# Nanobody design against a DUF4332 domain-containing protein from Candidatus Lokiarchaeota archaeon

Target sequence: MEIIKYLGDLLAEKLDIKPAAARGLLKLGIMDRFGPFKVLNQLNFNDYKEVIQHEVKNRLELLEISNIEAIIEWLINSLVENQSIITLGEV

Starting nanobody, numbered sequentially along the chain: QVQLVESGGGLVQTGGSLRLSCAASGRTSDIRYMGWFRQAPGKEREFVSSISSNQVVTFYANSVKGRFTISRDNAKNTVYLQMNSLKAEDTAVYYCAAVSDPDLPLRREELYDYWGQGTQVTVSS

Predicted starting complex, target first:
């Protein structure tokens, strides 16, 4: 999924961790919201936004990371700013 | 490889402040997270704080949150721990630790690749 790679790479940059670890965190957030059997290609752009705002945020809170609200806000802003590029196939 | 050298430990009274430093040398460009653990006599070593190389992410143990501040000077490859409002419970050997390839920014010592020799902090009444 290109959007999971995109979001995972952004998250990895902010968290300063391996991209694979950040993509795993995002997938865990998706599983937290939709369960283990949800087909990932059926998630729309808003579903990813909701997962970041709630389930990824919750997981970062459990890790007791500082600056969570800033990290989440930055990630959401980056995603929204690039939505038209992703939708038009420019990604 | 990477060598970590702590300094700034000592004796301080309750309510006092102390600043620890940890200088990294060797292959420092690979280091992503640097941080601090501590070990009190008769106890297991416990996580204190860590900071990412981009300085965006910090972690604090609940017992030190609001009292300790971690910071980093990447030009000097040095991490600092400013310890304020010190309590007797803060008495321990403080160890600097670093990791070059983190899966998650976690509090577990098993994830840290490099360790210093430790510096003693003693908080007295």
């Amino acid at each position: 999924m290109e959007i999971i790679k995109y979001l995972g790479d952004l998250l990895a940059e902010k968290l300063d961790i391996k991209p694979a670890a950040a993509r795993g965190l995002l997938k865990l957030g998706i599983m937290d919201r939709f369960g283990p059997f949800k087909v990932l290609n059926q998630l729309n752009f808003n579903d990813y936004k909701e997962v970041i705002q709630h389930e990824v945020k919750n997981r970062l809170e459990l890790l007791e990371i500082s600056n969570i609200e800033a990290i989440i806000e930055w990630l959401i802003n980056s995603l929204v700013e690039n939505q038209s590029i992703i939708t038009l196939g420019e990604v | 490889q990477v060598q970590l050298v702590e300094s700034g430990g000592g004796l301080v009274q309750t309510g006092g402040s102390l600043r620890l430093s940890c200088a990294a040398s060797g292959r420092t460009s690979d280091i992503r997270y640097m941080g601090w653990f501590r070990q009190a006599p008769g106890k297991e070593r416990e996580f204190v704080s860590s900071i990412s190389s981009n300085q965006v992410v910090t972690f604090y143990a609940n017992s030190v949150k609001g009292r300790f501040t971690i910071s980093r000077d990447n030009a000097k490859n040095t991490v600092y721990l400013q310890m304020n409002s010190l309590k007797a419970e803060d008495t321990a050997v403080y160890y600097c630790a670093a990791v070059s390839d983190p899966d998650l920014p976690l509090r577990r010592e098993e994830l840290y690749d490099y360790w210093g020799q430790g510096t003693q902090v003693t908080v007295s009444s």

All structures and binding changes here are computed predictions, not measurements.

## Serine 52 to asparagine and arginine 107 to lysine

The modelled interaction gets weaker with this pair of edits. In the starting nanobody, Ser52 in CDR2 rests against the target's Asp16, while Arg107 in CDR3 lies along the target's Glu64, forming a salt bridge and a hydrogen bond to its backbone. Lysine keeps the charge but has less reach and fewer hydrogen-bonding options, and asparagine needs more room than serine. The mutant has no reliable bound structure, and either edit could be responsible.

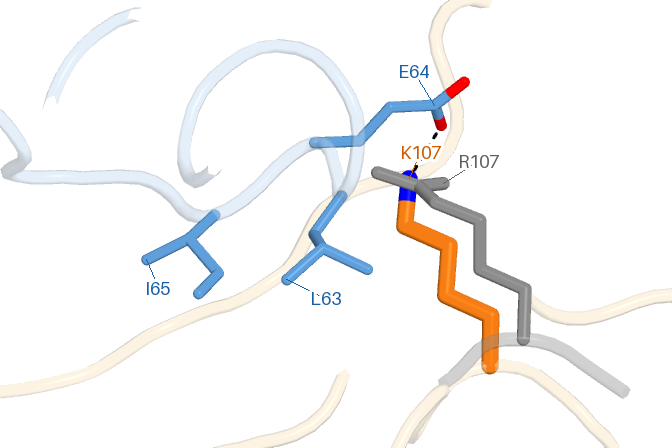
Arginine 107 to lysine near target Leu63, Glu64 and Ile65, with the old side chain in gray, the new one in orange and target residues in blue. The close-ups each come from a single predicted structure, whose polar contacts are dashed; the discussion ignores those that don't recur across predictions.

## Serine 53 to alanine and aspartate 101 to threonine

Together these edits are expected to hurt. Ser53 in CDR2 hydrogen-bonds to the target's Asp16 through both backbone and hydroxyl, and alanine keeps only the backbone bond. In CDR3, Asp101 packs against the target's Lys18 and forms a salt bridge, whereas neutral threonine only grazes it. New contacts from the nanobody's Asn54 to target Asp16 and from its Leu104 to target Leu63 apparently do not compensate.

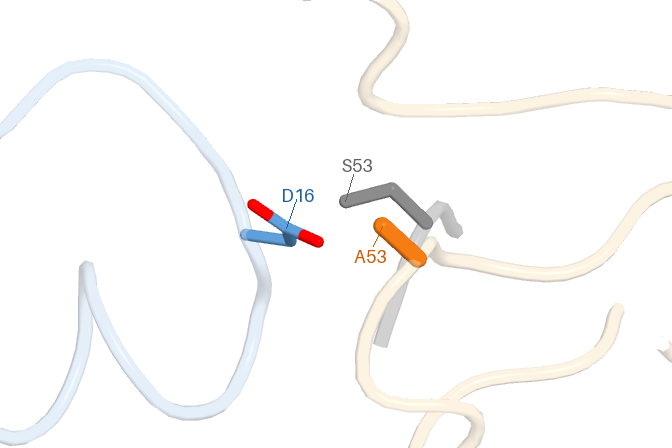
Serine 53 to alanine beside target Asp16.

## Asparagine 54 to arginine and phenylalanine 59 to alanine

This CDR2 mutant is predicted to be deleterious. Asn54 hydrogen-bonds to the target backbone at Glu13 and Lys14, and Phe59 covers the target's Glu64 and Ile65. Arginine may be too long for the first role, and alanine offers little surface for the second. The mutant cannot be placed on the target with confidence, so both explanations are inferences.

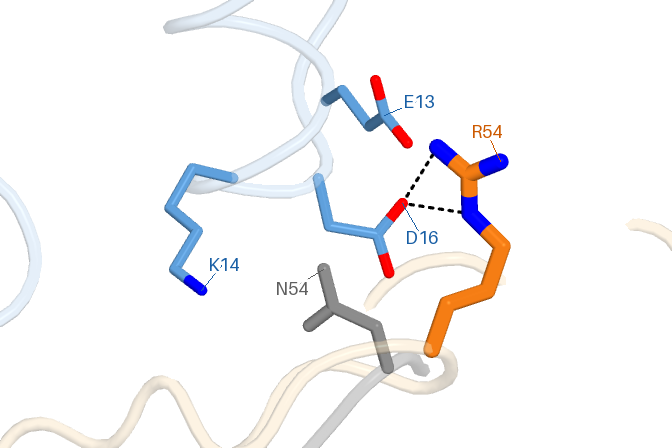
Asparagine 54 to arginine near target Glu13, Lys14 and Asp16.

## Threonine 58 to tyrosine

Tyrosine here is predicted to be damaging, and it leaves the binding mode uncertain. Thr58 in CDR2 pairs its backbone with that of the target's Ser66 and adds a side-chain hydrogen bond to the same residue. Tyrosine also has a hydroxyl, but at the far end of a large ring, probably too distant to serve such a close pairing.

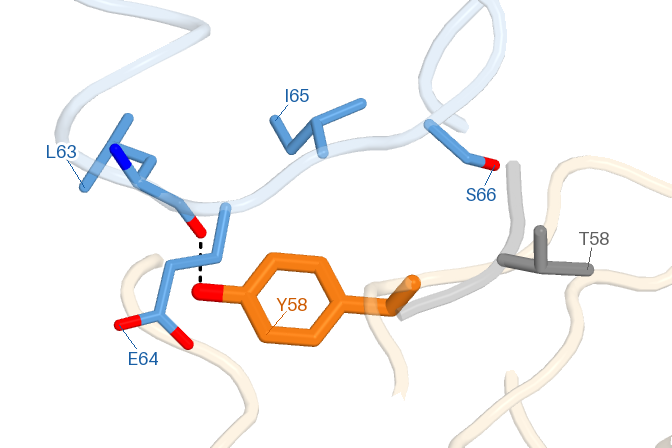
Threonine 58 to tyrosine alongside target Leu63, Glu64, Ile65 and Ser66.

## Asparagine 54 to threonine

On its own, this edit weakens the modelled interaction. Threonine is polar, but it is shorter and branched, and may not reach the target backbone at Glu13 and Lys14 as the asparagine amide does. No dependable complex emerges to confirm this, but polarity alone seems insufficient at this position.

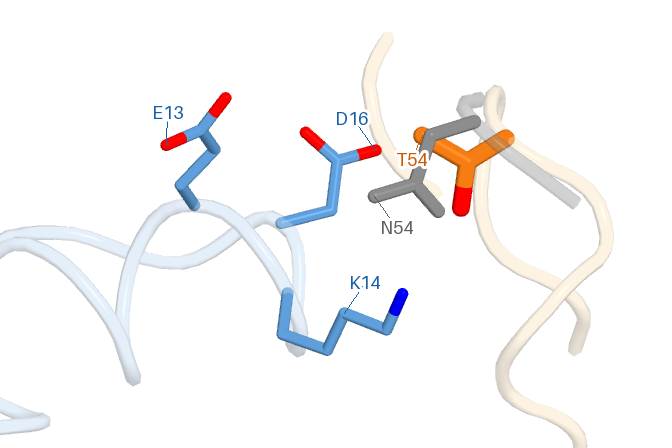
Asparagine 54 to threonine near target Glu13, Lys14 and Asp16.

## Proline 102 to methionine

Methionine is expected to hurt a great deal. Pro102 in CDR3 sits against the target's Ile17 and makes a backbone-to-backbone hydrogen bond with its Lys18. Methionine is hydrophobic too, but has no ring to restrain the backbone. A looser loop could explain why the mutant finds no well-defined position on the target.

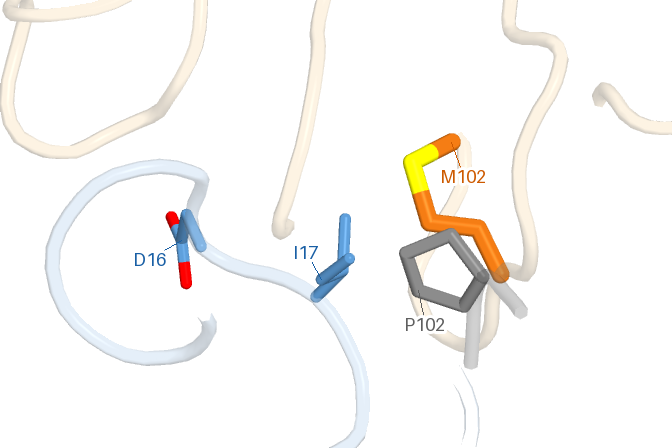
Proline 102 to methionine beside target Asp16 and Ile17.

## Asparagine 54 to tyrosine and valine 56 to leucine

With both CDR2 edits, the modelled interaction gets weaker and the complex becomes uncertain. Val56 packs against the target's Ile71 while its backbone bonds to the target's Asn67, and the longer leucine could disturb that fit. Tyrosine removes the amide that bonds to target Glu13 and Lys14. Since position 54 has already proved sensitive, the result says little about leucine itself.

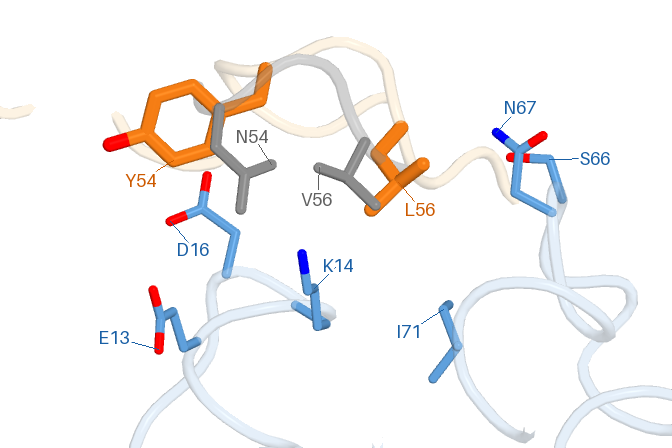
Asparagine 54 to tyrosine and valine 56 to leucine, with target Glu13, Lys14, Asp16, Ser66, Asn67 and Ile71.

## Serine 52 to tyrosine and proline 105 to arginine

This combination is predicted to be severely damaging, with no trustworthy bound structure. Tyrosine may crowd the spot where the small Ser52 meets the target's Asp16. Pro105 has no consistent target contact in the starting design, but replacing it could change the shape of CDR3. The two effects cannot be separated.

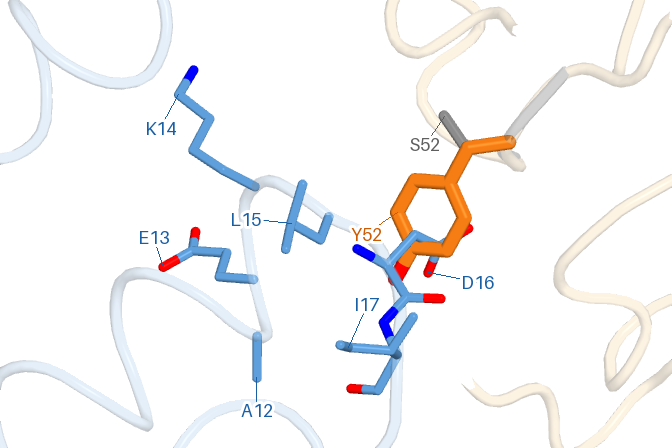
Serine 52 to tyrosine, laid onto the earlier design's pose, with target residues Ala12 through Ile17.

## Serine 52 to threonine and arginine 107 to serine

Here the modelled interaction gets much weaker, and no clear binding mode remains. Threonine adds only a methyl group next to the target's Asp16, although that can matter in a tight space. Serine at 107 has neither the charge nor the length to reproduce arginine's contacts with the target's Glu64. Either change, or both, may account for the loss.

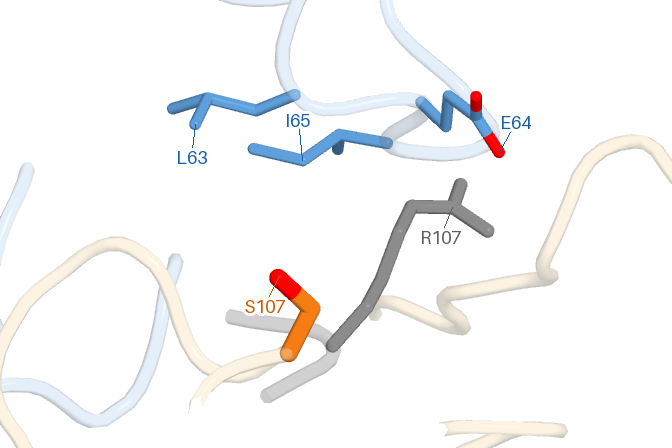
Arginine 107 to serine near target Leu63, Glu64 and Ile65.

## Proline 102 to lysine and arginine 107 to leucine

These CDR3 edits are predicted to be strongly deleterious. Lysine replaces the ring that meets the target's Ile17 and brings a positive charge near its Lys18, while leucine cannot form a salt bridge with its Glu64. The mutant's placement is unreliable, plausibly because the loop gives up two attachment points at once.

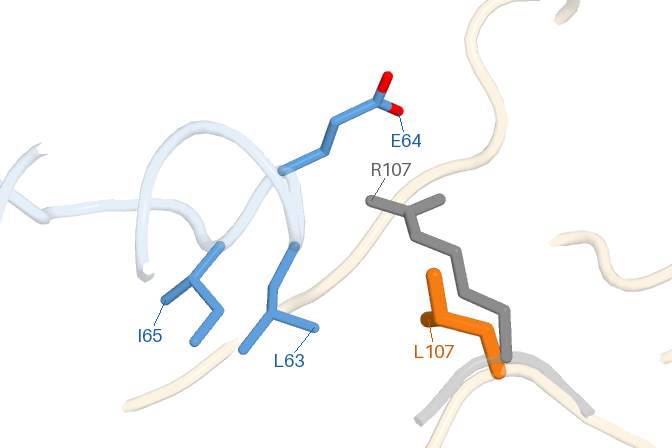
Arginine 107 to leucine, laid onto the earlier design's pose, with target Leu63, Glu64 and Ile65.

## Arginine 107 to proline

Proline at this position is expected to hurt, and again the bound structure is uncertain. It can supply neither arginine's salt bridge to the target's Glu64 nor its hydrogen bond to that residue's backbone. As a single edit, it supports a role for Arg107, though proline might also distort CDR3.

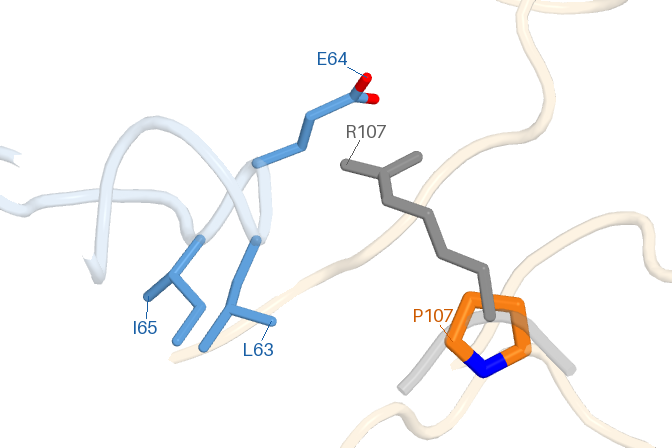
Arginine 107 to proline near target Leu63, Glu64 and Ile65.

## Serine 52 to arginine and asparagine 54 to phenylalanine

A far weaker modelled interaction follows from these edits, with no convincing complex. Arginine could in principle pair with the target's Asp16, but may not fit where serine packs against it. Phenylalanine has no side-chain donor for the target backbone at Glu13 and Lys14. The starting nanobody remains the best design so far.

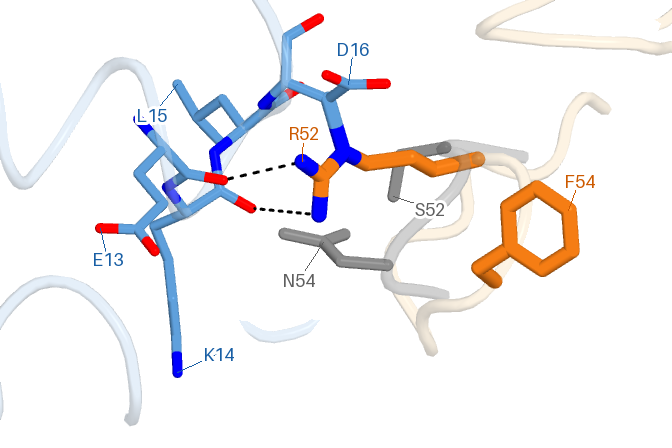
Serine 52 to arginine and asparagine 54 to phenylalanine, with target Glu13, Lys14, Leu15 and Asp16.

## Serine 53 to tyrosine and phenylalanine 59 to isoleucine

This pair is predicted to be beneficial, and the mutant becomes the best design so far. Tyr53 keeps the backbone bond to the target's Asp16 but loses serine's side-chain bond. Ile59 only brushes target Leu63 and Glu64, where phenylalanine packed against Glu64 and Ile65.

Elsewhere, the nanobody's Asn54 gains packing and a backbone bond with target Asp16, and its Leu104 reaches target Leu63. The loops may settle better, but similar contacts appear in the unfavorable mutant with alanine 53 and threonine 101, so they do not fully explain the gain. Both edits carry forward.

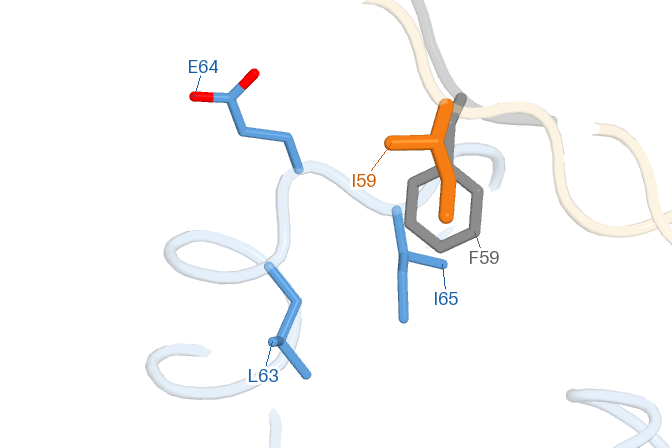
Phenylalanine 59 to isoleucine beside target Leu63, Glu64 and Ile65.

## Proline 102 to glutamine

Against the new best design, glutamine is predicted to be highly damaging. It retains proline's packing on the target's Ile17 and the backbone bond to its Lys18. The losses lie elsewhere: the nanobody's Asn54 lets go of target Asp16, and its Asp103 stops packing against target Lys18. Along with the methionine result, this suggests that proline's rigidity helps position the wider interface.

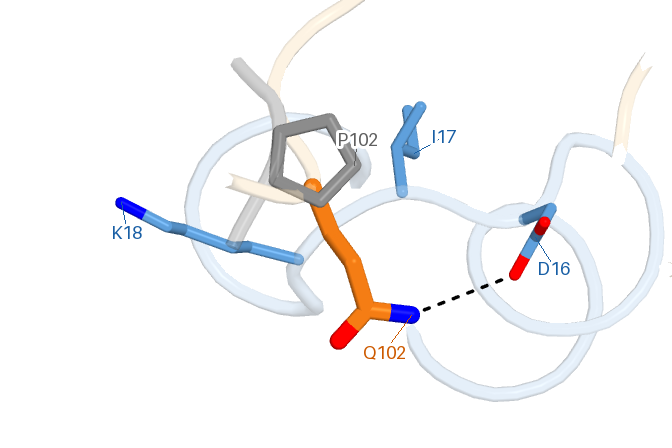
Proline 102 to glutamine beside target Asp16, Ile17 and Lys18.

## Asparagine 54 to leucine

The modelled interaction weakens sharply. Leucine is close to asparagine in size and preserves both the packing and the backbone bond with the target's Asp16, but the hydrogen bonds to the target backbone at Glu13 and Lys14 disappear. This points to the amide as the important feature, in agreement with every other replacement at 54.

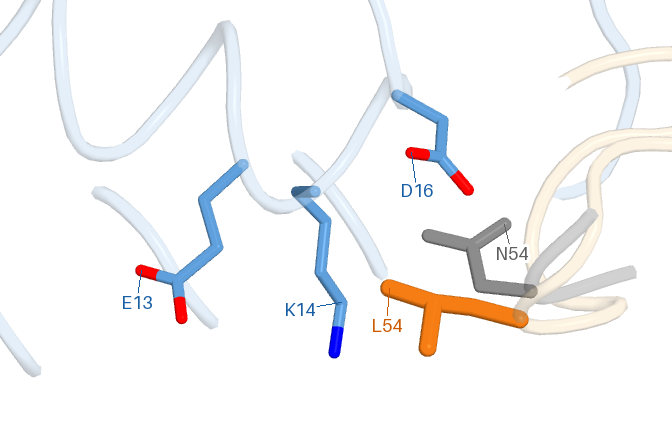
Asparagine 54 to leucine near target Glu13, Lys14 and Asp16.

## Tyrosine 53 to serine and leucine 106 to proline

The two edits are predicted to be advantageous, and both enter the best design so far. Restoring Ser53 brings back the side-chain hydrogen bond to the target's Asp16. In CDR3, Leu106 only skims the target's Ile17, and Pro106 has no lasting target contact.

The neighboring nanobody residues rearrange. Pro105 now packs against target Ile17 and Leu63, Leu104 leaves Ile17, and Asp103 trades its packing on target Lys18 for Ala21. Consecutive prolines may hold the loop against this hydrophobic patch, although the restored serine could also contribute.

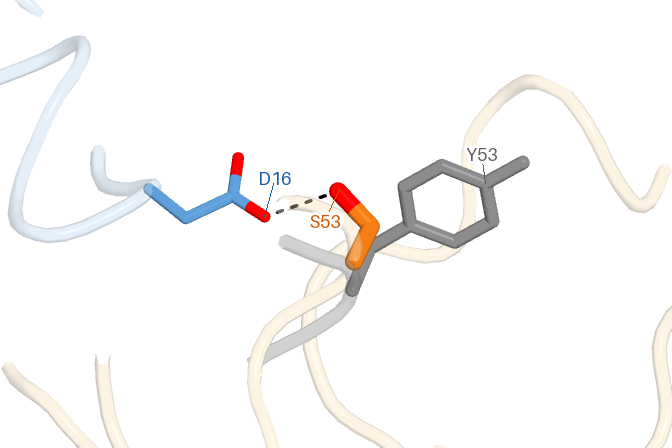
Tyrosine 53 to serine beside target Asp16.

## Leucine 111 to glutamine

This edit is expected to help, and it is carried forward. Neither leucine nor glutamine at this CDR3 position touches the target consistently, so contacts do not explain the improvement. An indirect effect on the loop's shape is possible.

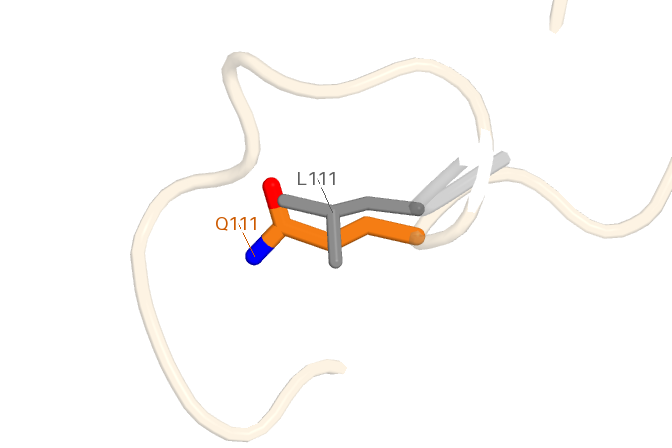
Leucine 111 to glutamine, with no target residue close enough to be drawn.

## Serine 29 to phenylalanine and glutamine 55 to glutamate

These edits are predicted to be neutral. Neither position 29 in CDR1 nor position 55 in CDR2 makes a stable target contact before or after, which may be why the added ring and charge matter little. The best design so far stays unchanged.

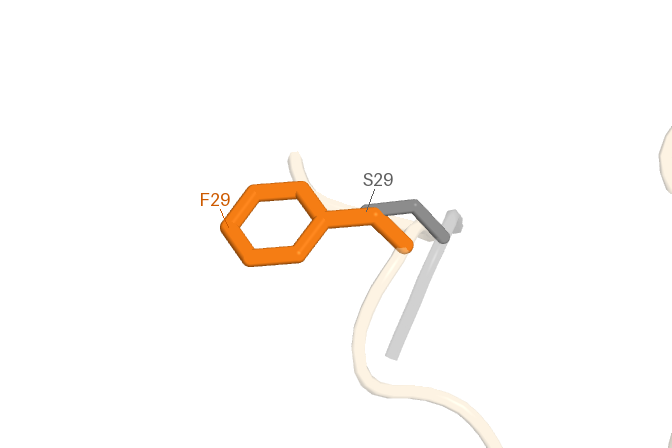
Serine 29 to phenylalanine, with no target residue close enough to be drawn.

## Final design

The best design overall carries phenylalanine 59 to isoleucine, leucine 106 to proline and leucine 111 to glutamine. Its interface is modelled with confidence, and its predicted interaction is much stronger than that of the starting nanobody.

Final sequence: QVQLVESGGGLVQTGGSLRLSCAASGRTSDIRYMGWFRQAPGKEREFVSSISSNQVVTIYANSVKGRFTISRDNAKNTVYLQMNSLKAEDTAVYYCAAVSDPDLPPRREEQYDYWGQGTQVTVSS

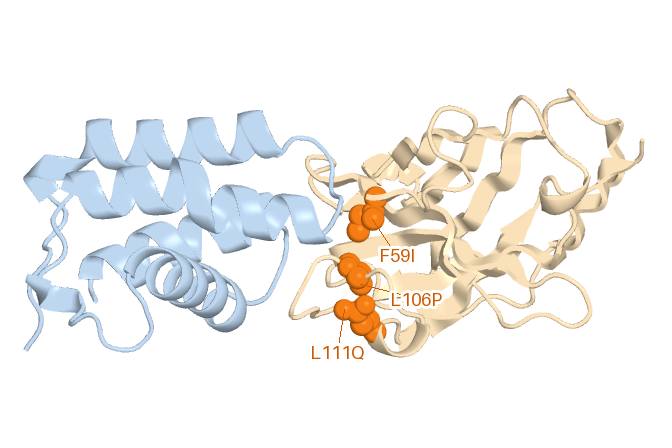
The whole final complex, with the target in pale blue, the nanobody in pale orange and the side chains that differ from the start as orange spheres.

## What the predictions favor for this target

Around the target's Asp16, the predictions favor a close-fitting, largely polar cluster. The nanobody's Arg32 supplies a salt bridge, Tyr33 and Ser52 pack against the aspartate, and Ser53 hydrogen-bonds to it, although one improved mutant does without that hydroxyl. Position 54 calls for asparagine to bond with the target backbone at Glu13 and Lys14.

Along the rest of CDR2, the favored side chains are compact. Val56 meets target Ile71, Val57 meets target Leu15 and Ile65, Ile59 also rests on Ile65, and Thr58 hydrogen-bonds with target Ser66.

In CDR3, the predictions favor a proline-rich loop flanked by complementary charges. Pro102, Leu104 and Pro105 cover the target's hydrophobic Leu15, Ile17, Leu63 and Ile65. Asp103 pairs with target Lys18, which Asp101 also touches, and Arg107 pairs with target Glu64. Pro106 and Gln111 belong to the favored loop without steadily contacting the target.

The clearest edits to avoid are replacing Asn54 or Pro102, putting tyrosine at 58 and putting proline at 107. Other replacements of Arg107 and larger residues at 52 also look unfavorable, though they appear only in double mutants.